# Reading a Minibinder Interface Against Mu-like Prophage Protein gp36

The target is Mu-like prophage protein gp36, from Gammaproteobacteria.

Target sequence: MTYCTPQELIAHANRARLIGQLAGSDYAPLPAADDVQQYFTQGIVAPGYEQALSDLKARVEQAISLAAGDIDGYLTLLPDMRFPVETLKTACMDMALYRLFDVLDDKSVVKQLNDARHAFFNRLITGAAAKRQEAAYGSAQTDGPAAYWTDDRLQGY

Starting binder sequence: HRSPDEVLDEFQRLLDKLERVRHSGSDNNEDEVEEIEEEFEEIVEENPDLPEPAAAYQELFDVIAADIFQ

This is the structural model for those sequences.
């Protein structure tokens, strides 16, 4: 399942002022940020940038597909949780934007948001796994390491 | 007074609101973000024994809110 469109991802990158940091090749440099946005929003191809914009579109589509695959994988491990559509959409945009850059340092907002999205899902998965282990340990030990987790999520069933 | 599941539902609702503000791309959103942050903080203060999944929401919320104000 895809959670965002290429147009949405490019608008997301524009808000973060990151379009100008996207790389083209030596033989197909990218045009200015406004021209990139016009391509994805209106289909207008800046003269001389046909190949660069076509290549960028392919990169964007792949980044979205791979980020969506990661989210789909996380949701498979969280079958009892439901997430707002906007949460999944913006997670996909943050994770896909990260995939458009080859090297980022630890202070990059793009890397920080990507890492926060992965950490969010992983913390929820770890919590769900811990609840399953506690339940499987048996009812005879009601005073086990419950300080980690409560049974309140199970009460909802 | 809230159950842990109700607290997590509220965190999911507040996160969704914050995401909508961020997704809109508007620069005139400071009052709305501050209202969302204040409501989040009130829930945290009212529920000192939050379950582990709450930390996941708190950390993600903080990163997103910081990004909106950049």
């Amino acid at each position: 399942m895809t959670y965002c469109t290429p147009q949405e991802l490019i608008a997301h990158a524009n808000r973060a002022r990151l379009i100008g940091q996207l790389a083209g090749s030596d033989y197909a440099p990218l045009p200015a940020a406004d021209d990139v946005q016009q391509y994805f929003t209106q289909g207008i191809v800046a003269p001389g940038y046909e190949q660069a914009l076509s290549d960028l579109k392919a990169r964007v589509e792949q980044a979205i597909s791979l980020a969506a695959g990661d989210i789909d994988g996380y949701l498979t491990l969280l079958p009892d949780m439901r997430f707002p559509v906007e949460t999944l959409k913006t997670a996909c945009m943050d994770m896909a934007l990260y995939r458009l850059f080859d090297v980022l340092d630890d202070k990059s907002v793009v890397k920080q948001l990507n890492d926060a999205r992965h950490a969010f899902f992983n913390r929820l998965i770890t919590g769900a796994a811990a609840k399953r282990q506690e339940a499987a340990y048996g009812s005879a030990q009601t005073d086990g390491p419950a300080a980690y987790w409560t049974d309140d999520r199970l009460q909802g069933y | 007074h809230r159950s842990p599941d109700e607290v997590l539902d509220e965190f999911q609702r507040l996160l969704d609101k914050l995401e909508r503000v961020r997704h809109s791309g508007s620069d005139n959103n400071e009052d709305e973000v501050e209202e969302i942050e204040e409501e989040f903080e009130e829930i945290v203060e009212e529920n000192p024994d939050l379950p582990e999944p709450a930390a996941a929401y708190q950390e993600l919320f903080d990163v997103i809110a910081a990004d909106i104000f950049q």

Every structure and every verdict on binding below was computed, the verdicts from a model's estimate of how good each interface looks; nothing was measured.

## Across helix 1 and helix 3

Step 1 combined three replacements: Leu8 to Lys and His23 to Ile on helix 1, and Asp67 to Tyr on helix 3. Together they were computed to be strongly unfavorable, so the working design stayed as it was. In that design, His23 lay against the target's Glu86, Asp67 lay against the target's Leu113, and Leu8 had no lasting contact. The model found no trustworthy placement for the variant, so its new contacts can't be read. One possible factor is size, since tyrosine is much bulkier than the aspartate it replaced beside Leu113.

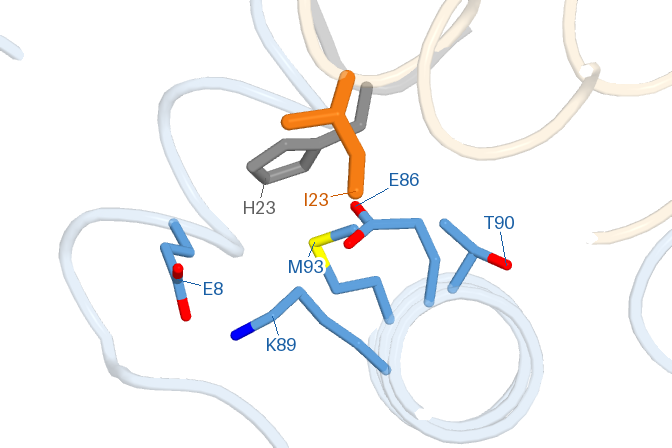
The binder's His23 to Ile replacement laid onto the earlier pose, with the old side chain gray, the new one orange and the target's Glu8, Glu86, Lys89, Thr90 and Met93 blue. In every panel, a dashed line is a polar contact in that particular model; only those that persist from model to model count as bonds in the text.

Step 2 made a single replacement, Glu52 to Asp, near the start of helix 3. It was computed to be strongly unfavorable, and the working design was kept. Glu52 had only a marginal contact with the target's Arg123, and the variant had no reliable pose to compare. Aspartate carries the same charge on a shorter side chain, so reduced reach may have mattered, but so slight a contact doesn't explain so large a loss.

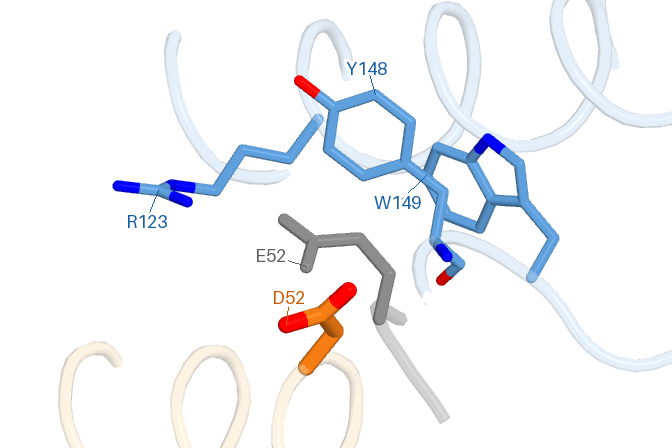
The binder's Glu52 to Asp replacement laid onto the earlier pose, near the target's Arg123, Tyr148 and Trp149.

Step 3 brought together Glu19 to Asp on helix 1 with Ala55 to Pro and Val63 to Ile on helix 3. The trio was computed to be strongly unfavorable and was dropped. Glu19 had formed a salt bridge with the target's Arg117 while resting on Thr90. Val63 had sat against the target's Leu113 and Ala116, and Ala55 had only grazed Arg123. No dependable pose emerged for the variant. Aspartate may have been too short to serve both of Glu19's contacts, though the three changes can't be separated.

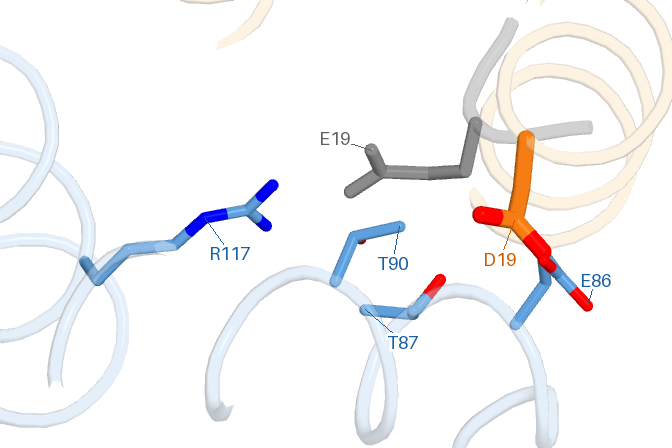
The binder's Glu19 to Asp replacement laid onto the earlier pose, with the target's Glu86, Thr87, Thr90 and Arg117.

## Around Arg22

Step 4 paired Arg22 to Leu on helix 1 with Ala56 to Phe on helix 3. The pair was computed to be strongly unfavorable, leaving the working design unchanged. Arg22 had made a salt bridge with the target's Asp94 and lain against Leu113, despite having the like-charged Arg117 close by. Ala56 had fitted against the target's Phe120, Arg123 and Leu124. The variant's position was too uncertain to interpret. Leucine has no charge to offer Asp94, which may account for part of the loss.

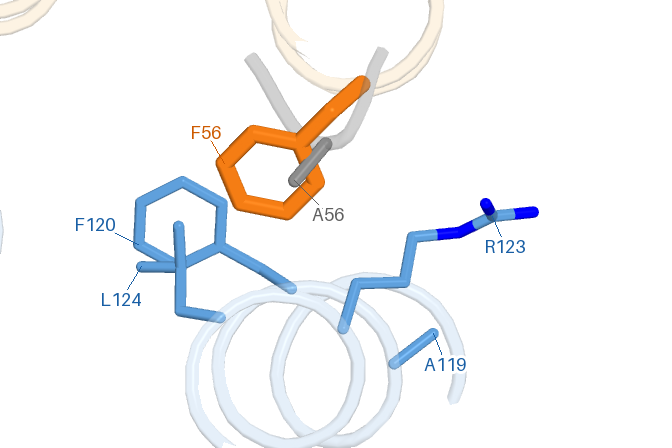
The binder's Ala56 to Phe replacement laid onto the earlier pose, with the target's Ala119, Phe120, Arg123 and Leu124.

Step 5 joined Arg22 to Lys with Gln70 to Trp, the latter in the loop at the binder's end. This combination was computed to be unfavorable, by a plain rather than a large margin, and was not kept. Lys22 lost the salt bridge with the target's Asp94 and retained only a faint touch on Leu113. Trp70 did gain packing against the target's Val109, where Gln70 had made marginal contact. The whole pose also moved: the binder's Glu52 came to rest on the target's Gly127, while Asp16 left Pro84. The added aromatic contact evidently did not make up for the rest.

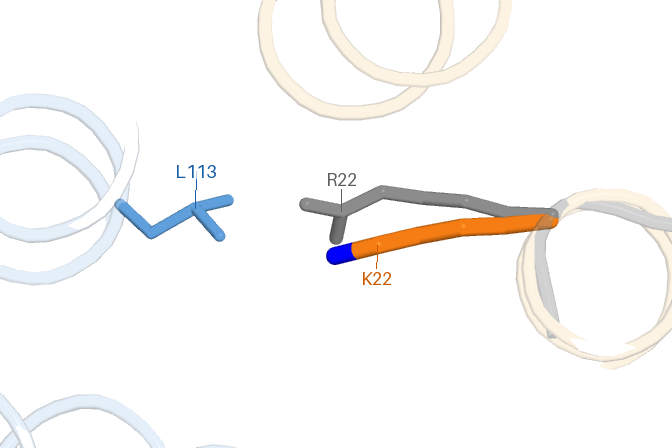
The binder's Arg22 to Lys replacement, with the old binder laid onto the new pose, beside the target's Leu113.

Step 6 changed Glu19 to Asp, Glu52 to Ser and Leu60 to Tyr. The set was computed to be strongly unfavorable, and the working design carried on without it. Leu60, on helix 3, had packed against the target's Ala116, Arg117 and Phe120; Glu19 and Glu52 had their earlier contacts with Arg117 and Thr90, and with Arg123. Again there was no believable pose. Tyrosine's larger, partly polar side chain may have suited Leu60's place poorly, but any of the three could have contributed.

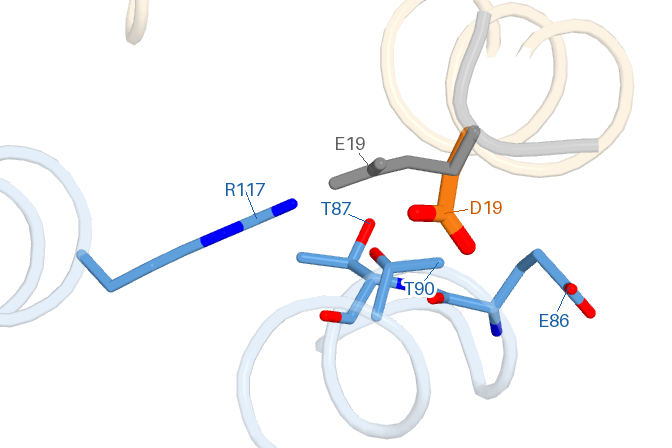
The binder's Glu19 to Asp replacement laid onto the earlier pose, with the target's Glu86, Thr87, Thr90 and Arg117.

Step 7 tested Arg22 to Lys alone. It was computed to be plainly unfavorable, and Arg22 remained. As in step 5, the salt bridge with the target's Asp94 vanished and only a weak brush with Leu113 survived. Lysine is also positively charged, so charge alone seems not to be enough; arginine's broader head group may be better able to pair and pack at once. This single change was sufficient for a plain predicted loss without any change at position 70.

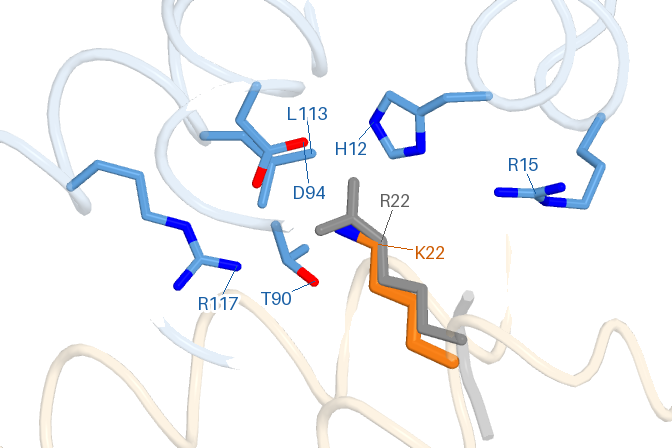
The binder's Arg22 to Lys replacement, with the target's His12, Arg15, Thr90, Asp94, Leu113 and Arg117.

## The Gln12 end of helix 1

Step 8 coupled Gln12 to Glu on helix 1 with Glu59 to Gln on helix 3. Computed to be plainly unfavorable, the pair was set aside. Gln12's side chain had hydrogen-bonded to the backbone of the target's Arg82; Glu12 lost that bond but still lay against Pro84. At position 59, a salt bridge with the target's Arg123 gave way to a hydrogen bond and packing. Asp16 also lost its contact with Pro84. Neutral glutamine cannot offer Arg123 an opposite charge, which may have contributed.

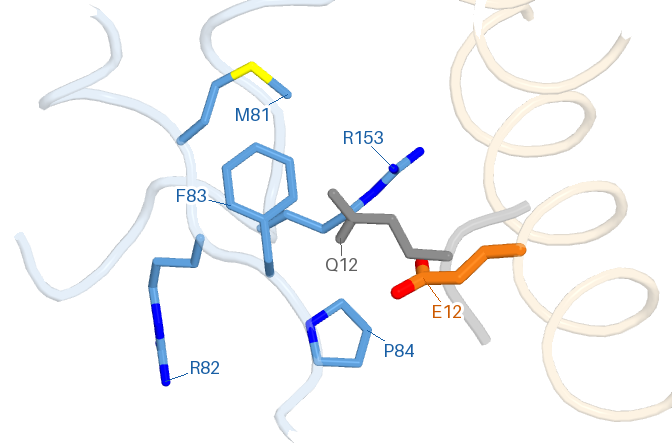
The binder's Gln12 to Glu replacement, with the target's Met81, Arg82, Phe83, Pro84 and Arg153.

Step 9 grouped Pro4 to Arg, Glu19 to Tyr and Ala55 to Glu. The group was computed to be strongly unfavorable, and none of it was adopted. Pro4 had no steady contact and Ala55 only a marginal one with the target's Arg123, whereas Glu19 held the salt bridge with Arg117. The variant's pose could not be trusted. Tyrosine lacks the negative charge that had paired with Arg117, a plausible but unisolated cause.

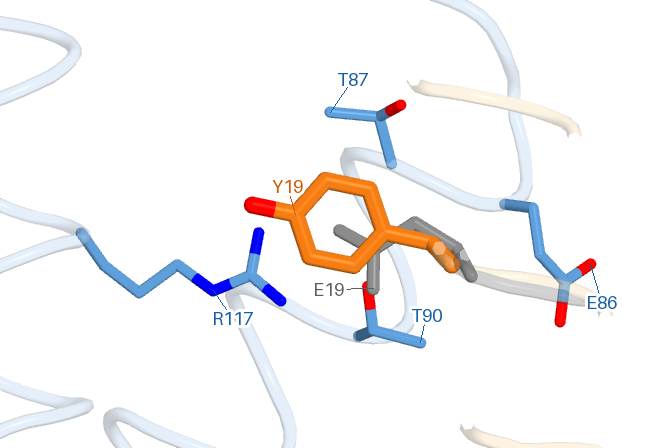
The binder's Glu19 to Tyr replacement laid onto the earlier pose, with the target's Glu86, Thr87, Thr90 and Arg117.

Step 10 placed three larger nonpolar side chains on helix 1: Pro4 to Phe, Gln12 to Ile and Leu15 to Phe. They were computed to be strongly unfavorable together, so the working design did not change. Here the pose was readable. Phe4 reached the target's Gly127 and Lys131, and Ile12 lay on Phe83 and Pro84, without the former hydrogen bond to Arg82. Phe15, however, gave up Leu15's packing on Phe120 for a glancing touch on Thr87. On helix 3, Val63 gained Gln112 while Ala56 lost Leu124. The extra bulk may have disturbed a fit that smaller side chains allowed.

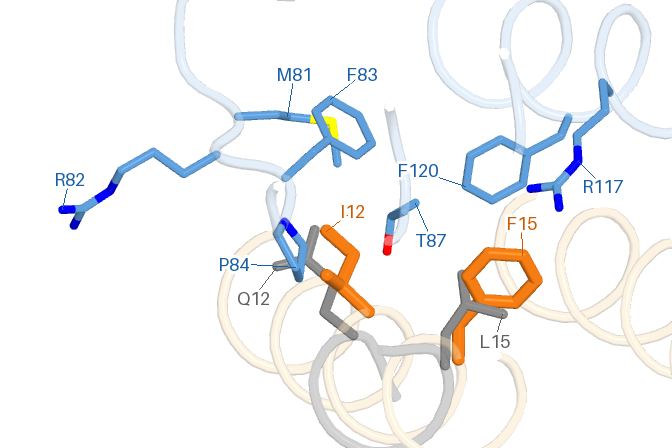
The binder's Gln12 to Ile and Leu15 to Phe replacements, with the target's Met81, Arg82, Phe83, Pro84, Thr87, Arg117 and Phe120.

## Charge and bulk near Glu52

Step 11 reversed two charges, with Glu19 to Arg and Glu52 to Arg. The double replacement was computed to be strongly unfavorable and went no further. Glu19 had been paired with the target's Arg117, and Glu52 had lain at the edge of Arg123. No pose was secure enough to show new contacts. The likeliest reason is simple repulsion, because each new arginine would approach a target arginine.

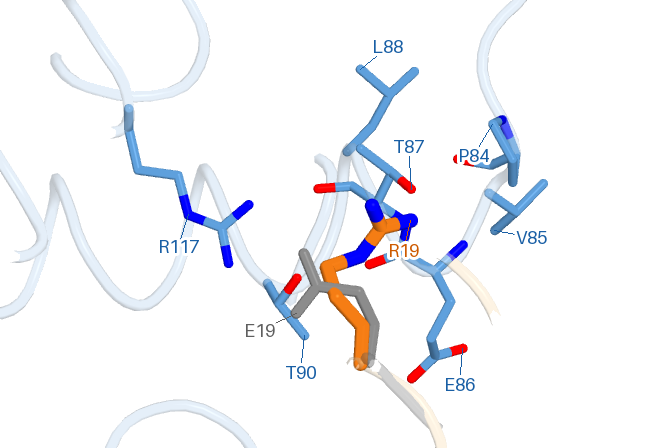
The binder's Glu19 to Arg replacement laid onto the earlier pose, with the target's Pro84, Val85, Glu86, Thr87, Leu88, Thr90 and Arg117.

Step 12 introduced two aromatics, Glu52 to Phe and Gln70 to Phe. This was computed to be plainly unfavorable, and the working design kept both original residues. Phe52 packed against the target's Gly127 and Lys131, but Phe70 had no steady contact, and the pose shifted. Phenylalanine may have gained surface at position 52 at the price of a negative charge near Arg123. The shift and the paired change leave the cause open.

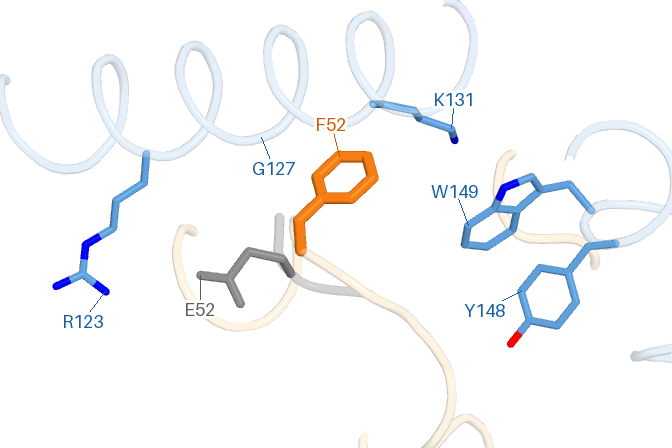
The binder's Glu52 to Phe replacement, with the target's Arg123, Gly127, Lys131, Tyr148 and Trp149.

Step 13 combined His23 to Leu, Ala56 to Phe and Ile64 to Ala. The result was computed to be strongly unfavorable, and the working design was retained. His23 had rested on the target's Glu86, Ala56 on Phe120, Arg123 and Leu124, and Ile64 had skimmed Leu113 and Arg117. The model could not place the variant with confidence. Phenylalanine may be too large for the close setting that alanine occupied at position 56, but the trial doesn't isolate it.

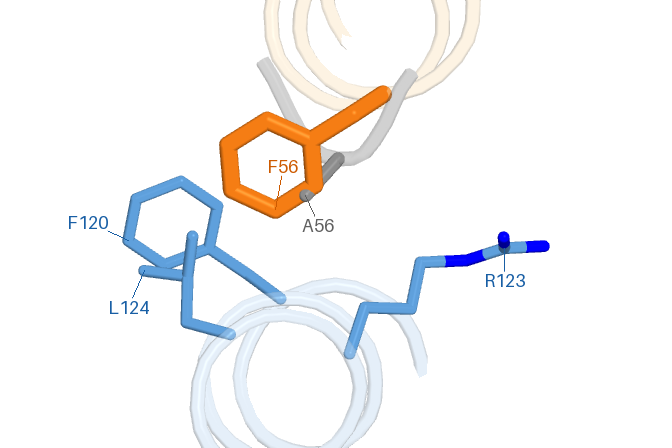
The binder's Ala56 to Phe replacement laid onto the earlier pose, with the target's Phe120, Arg123 and Leu124.

## Asp16 and its neighbors on helix 1

Step 14 made one replacement, Asp16 to Ala. It was computed to be favorable, by a plain margin, and Ala16 entered the working design. Asp16 had lain against the target's Pro84; Ala16 showed only a slight contact with Thr87. The contact list therefore doesn't explain the gain. A possible reason is that a charged side chain had little to gain beside nonpolar proline.

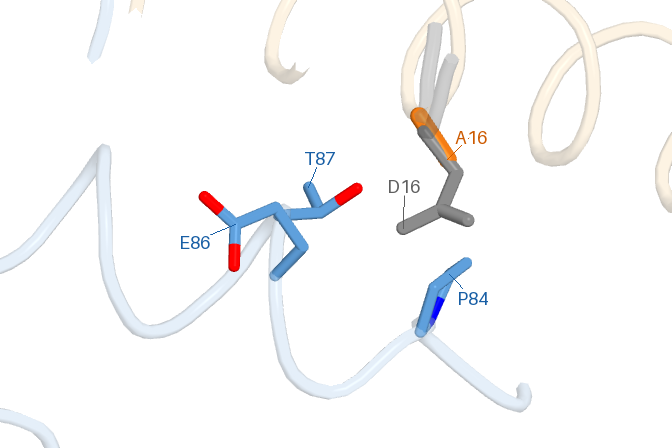
The binder's Asp16 to Ala replacement, with the target's Pro84, Glu86 and Thr87.

Step 15 added Gln12 to Ala and His23 to Glu. The two were computed to be plainly favorable together, and both were carried forward. Ala12 kept the packing on the target's Pro84 but gave up the hydrogen bond to Arg82's backbone. His23 by then had only marginal contacts with Glu86 and Met93. Glu23 formed a salt bridge with the target's Arg15, hydrogen-bonded to His12, and packed on His12, Thr90 and Met93; its backbone also hydrogen-bonded to Arg15. Elsewhere on the binder, Arg20 gained a salt bridge with Glu86 and Glu59 gained packing on Arg123, while Val63 lost Leu113 and Asp67 lost Val109. The new acid's pairing with Arg15 is a reasonable explanation, though Ala12's share is unknown.

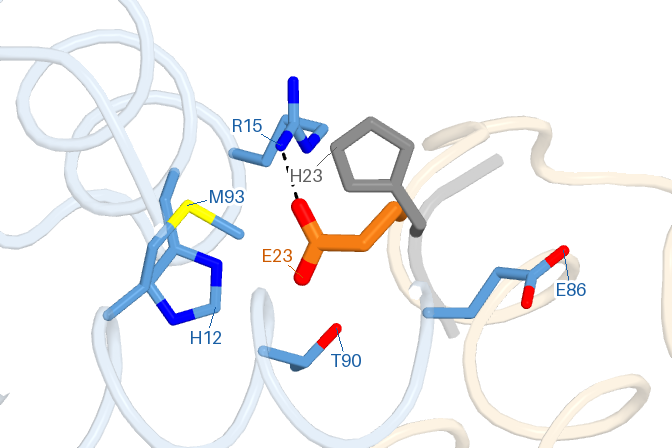
The binder's His23 to Glu replacement, with the target's His12, Arg15, Glu86, Thr90 and Met93.

## Helix 3 beside Arg123 and Leu113

Step 16 changed Asp49 to Glu in the loop before helix 3, along with Glu59 to Asp and Asp67 to Ala. The combination was computed to be plainly favorable, and all three joined the working design. Position 49 had no steady contact before or after. Asp59 preserved the salt bridge with the target's Arg123 but not the packing, and Ala67 still lay against Leu113. Val63 regained Leu113 and added Gln112. Removing a charge beside nonpolar Leu113 may have helped, but the gain belongs to the set.

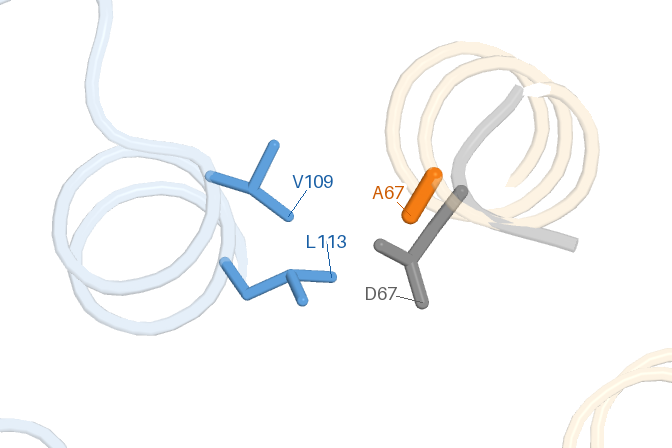
The binder's Asp67 to Ala replacement, with the target's Val109 and Leu113.

Step 17 combined Pro51 to Ala with Tyr57 to Phe, both on helix 3. The pair was computed to be neutral, neither favorable nor unfavorable, and was not carried forward. Position 51 remained without steady contact. Phe57 kept the packing on the target's Phe120 and added Met81, while the binder's Leu15 also gained Phe120. Since phenylalanine preserves tyrosine's aromatic ring, a small effect is unsurprising.

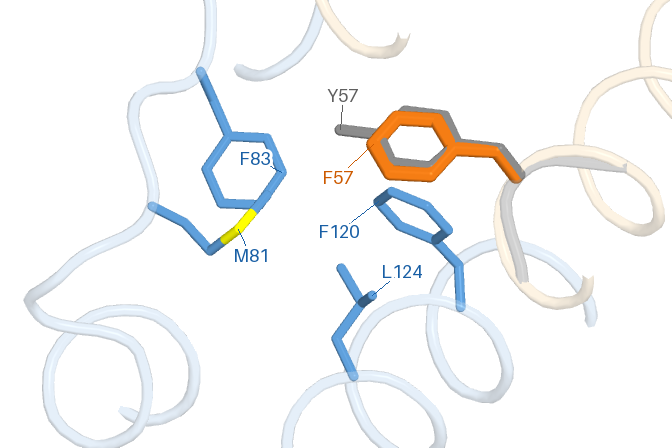
The binder's Tyr57 to Phe replacement, with the target's Met81, Phe83, Phe120 and Leu124.

Step 18 started from the same working design as step 17 and combined Phe11 to Leu, Ala56 to Pro and Tyr57 to Phe. It was computed to be strongly unfavorable, so the working design stood. Phe11 had no steady target contact, whereas Ala56 packed on the target's Phe120, Arg123 and Leu124, and Tyr57 on Phe120. The variant had no reliable pose. Proline tends to disrupt a helix when placed within it, making Ala56 to Pro a plausible contributor, though not a proven one.

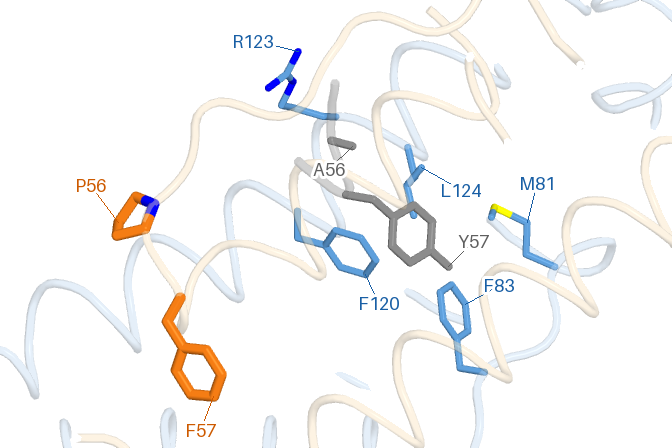
The binder's Ala56 to Pro and Tyr57 to Phe replacements laid onto the earlier pose, with the target's Met81, Phe83, Phe120, Arg123 and Leu124.

## The resulting complex

The best design overall was the one reached at step 16. It carries Ala12, Ala16, Glu23, Glu49, Asp59 and Ala67, and is predicted to be far better than the start, with a confidently modelled interface.

Final binder sequence: HRSPDEVLDEFARLLAKLERVRESGSDNNEDEVEEIEEEFEEIVEENPELPEPAAAYQDLFDVIAAAIFQ

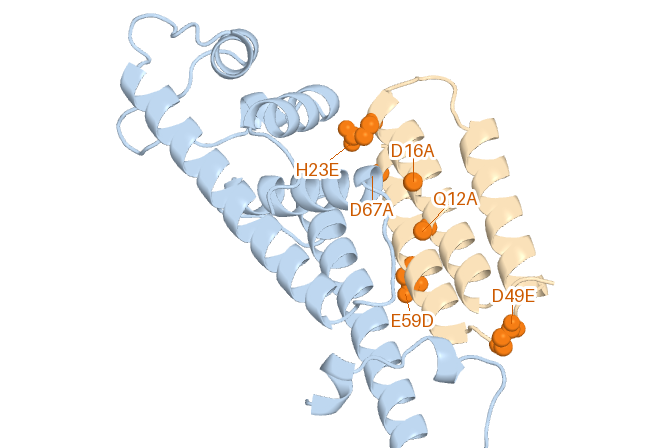
The whole final complex, with the target pale blue, the binder pale orange and the side chains that differ from the start shown as orange spheres.

## What this target wants from a binder

The predictions favor a helix 1 whose charges match the target's. Arg22 is the best supported: lysine alone was unfavorable there, and arginine pairs with the target's Asp94. Glu19 faces Arg117, and every set that replaced it fared badly, though it was never tested alone. Glutamate at 23 is favored beside Arg15, with the caution that it arrived alongside Ala12. At position 16, alanine alone was favorable over aspartate.

On helix 3, the predictions favor an acid facing Arg123 at position 59 and glutamate at 52, where even aspartate alone was strongly unfavorable. In the final model Glu52 forms a salt bridge with Arg123. Small or medium nonpolar side chains suit the stretch along Leu113, Ala116 and Phe120: Ala56, Leu60, Val63 and Ala67. Position 57 appears to accept either tyrosine or phenylalanine. Pro53, against Trp149, was never varied, so its importance is untested.

What the predictions advise against is positive charge facing Arg117 or Arg123, and, less certainly, bulky residues or proline at position 56. New contacts are not enough by themselves: aromatics at positions 4, 52 and 70 gained some in sets that still scored as unfavorable.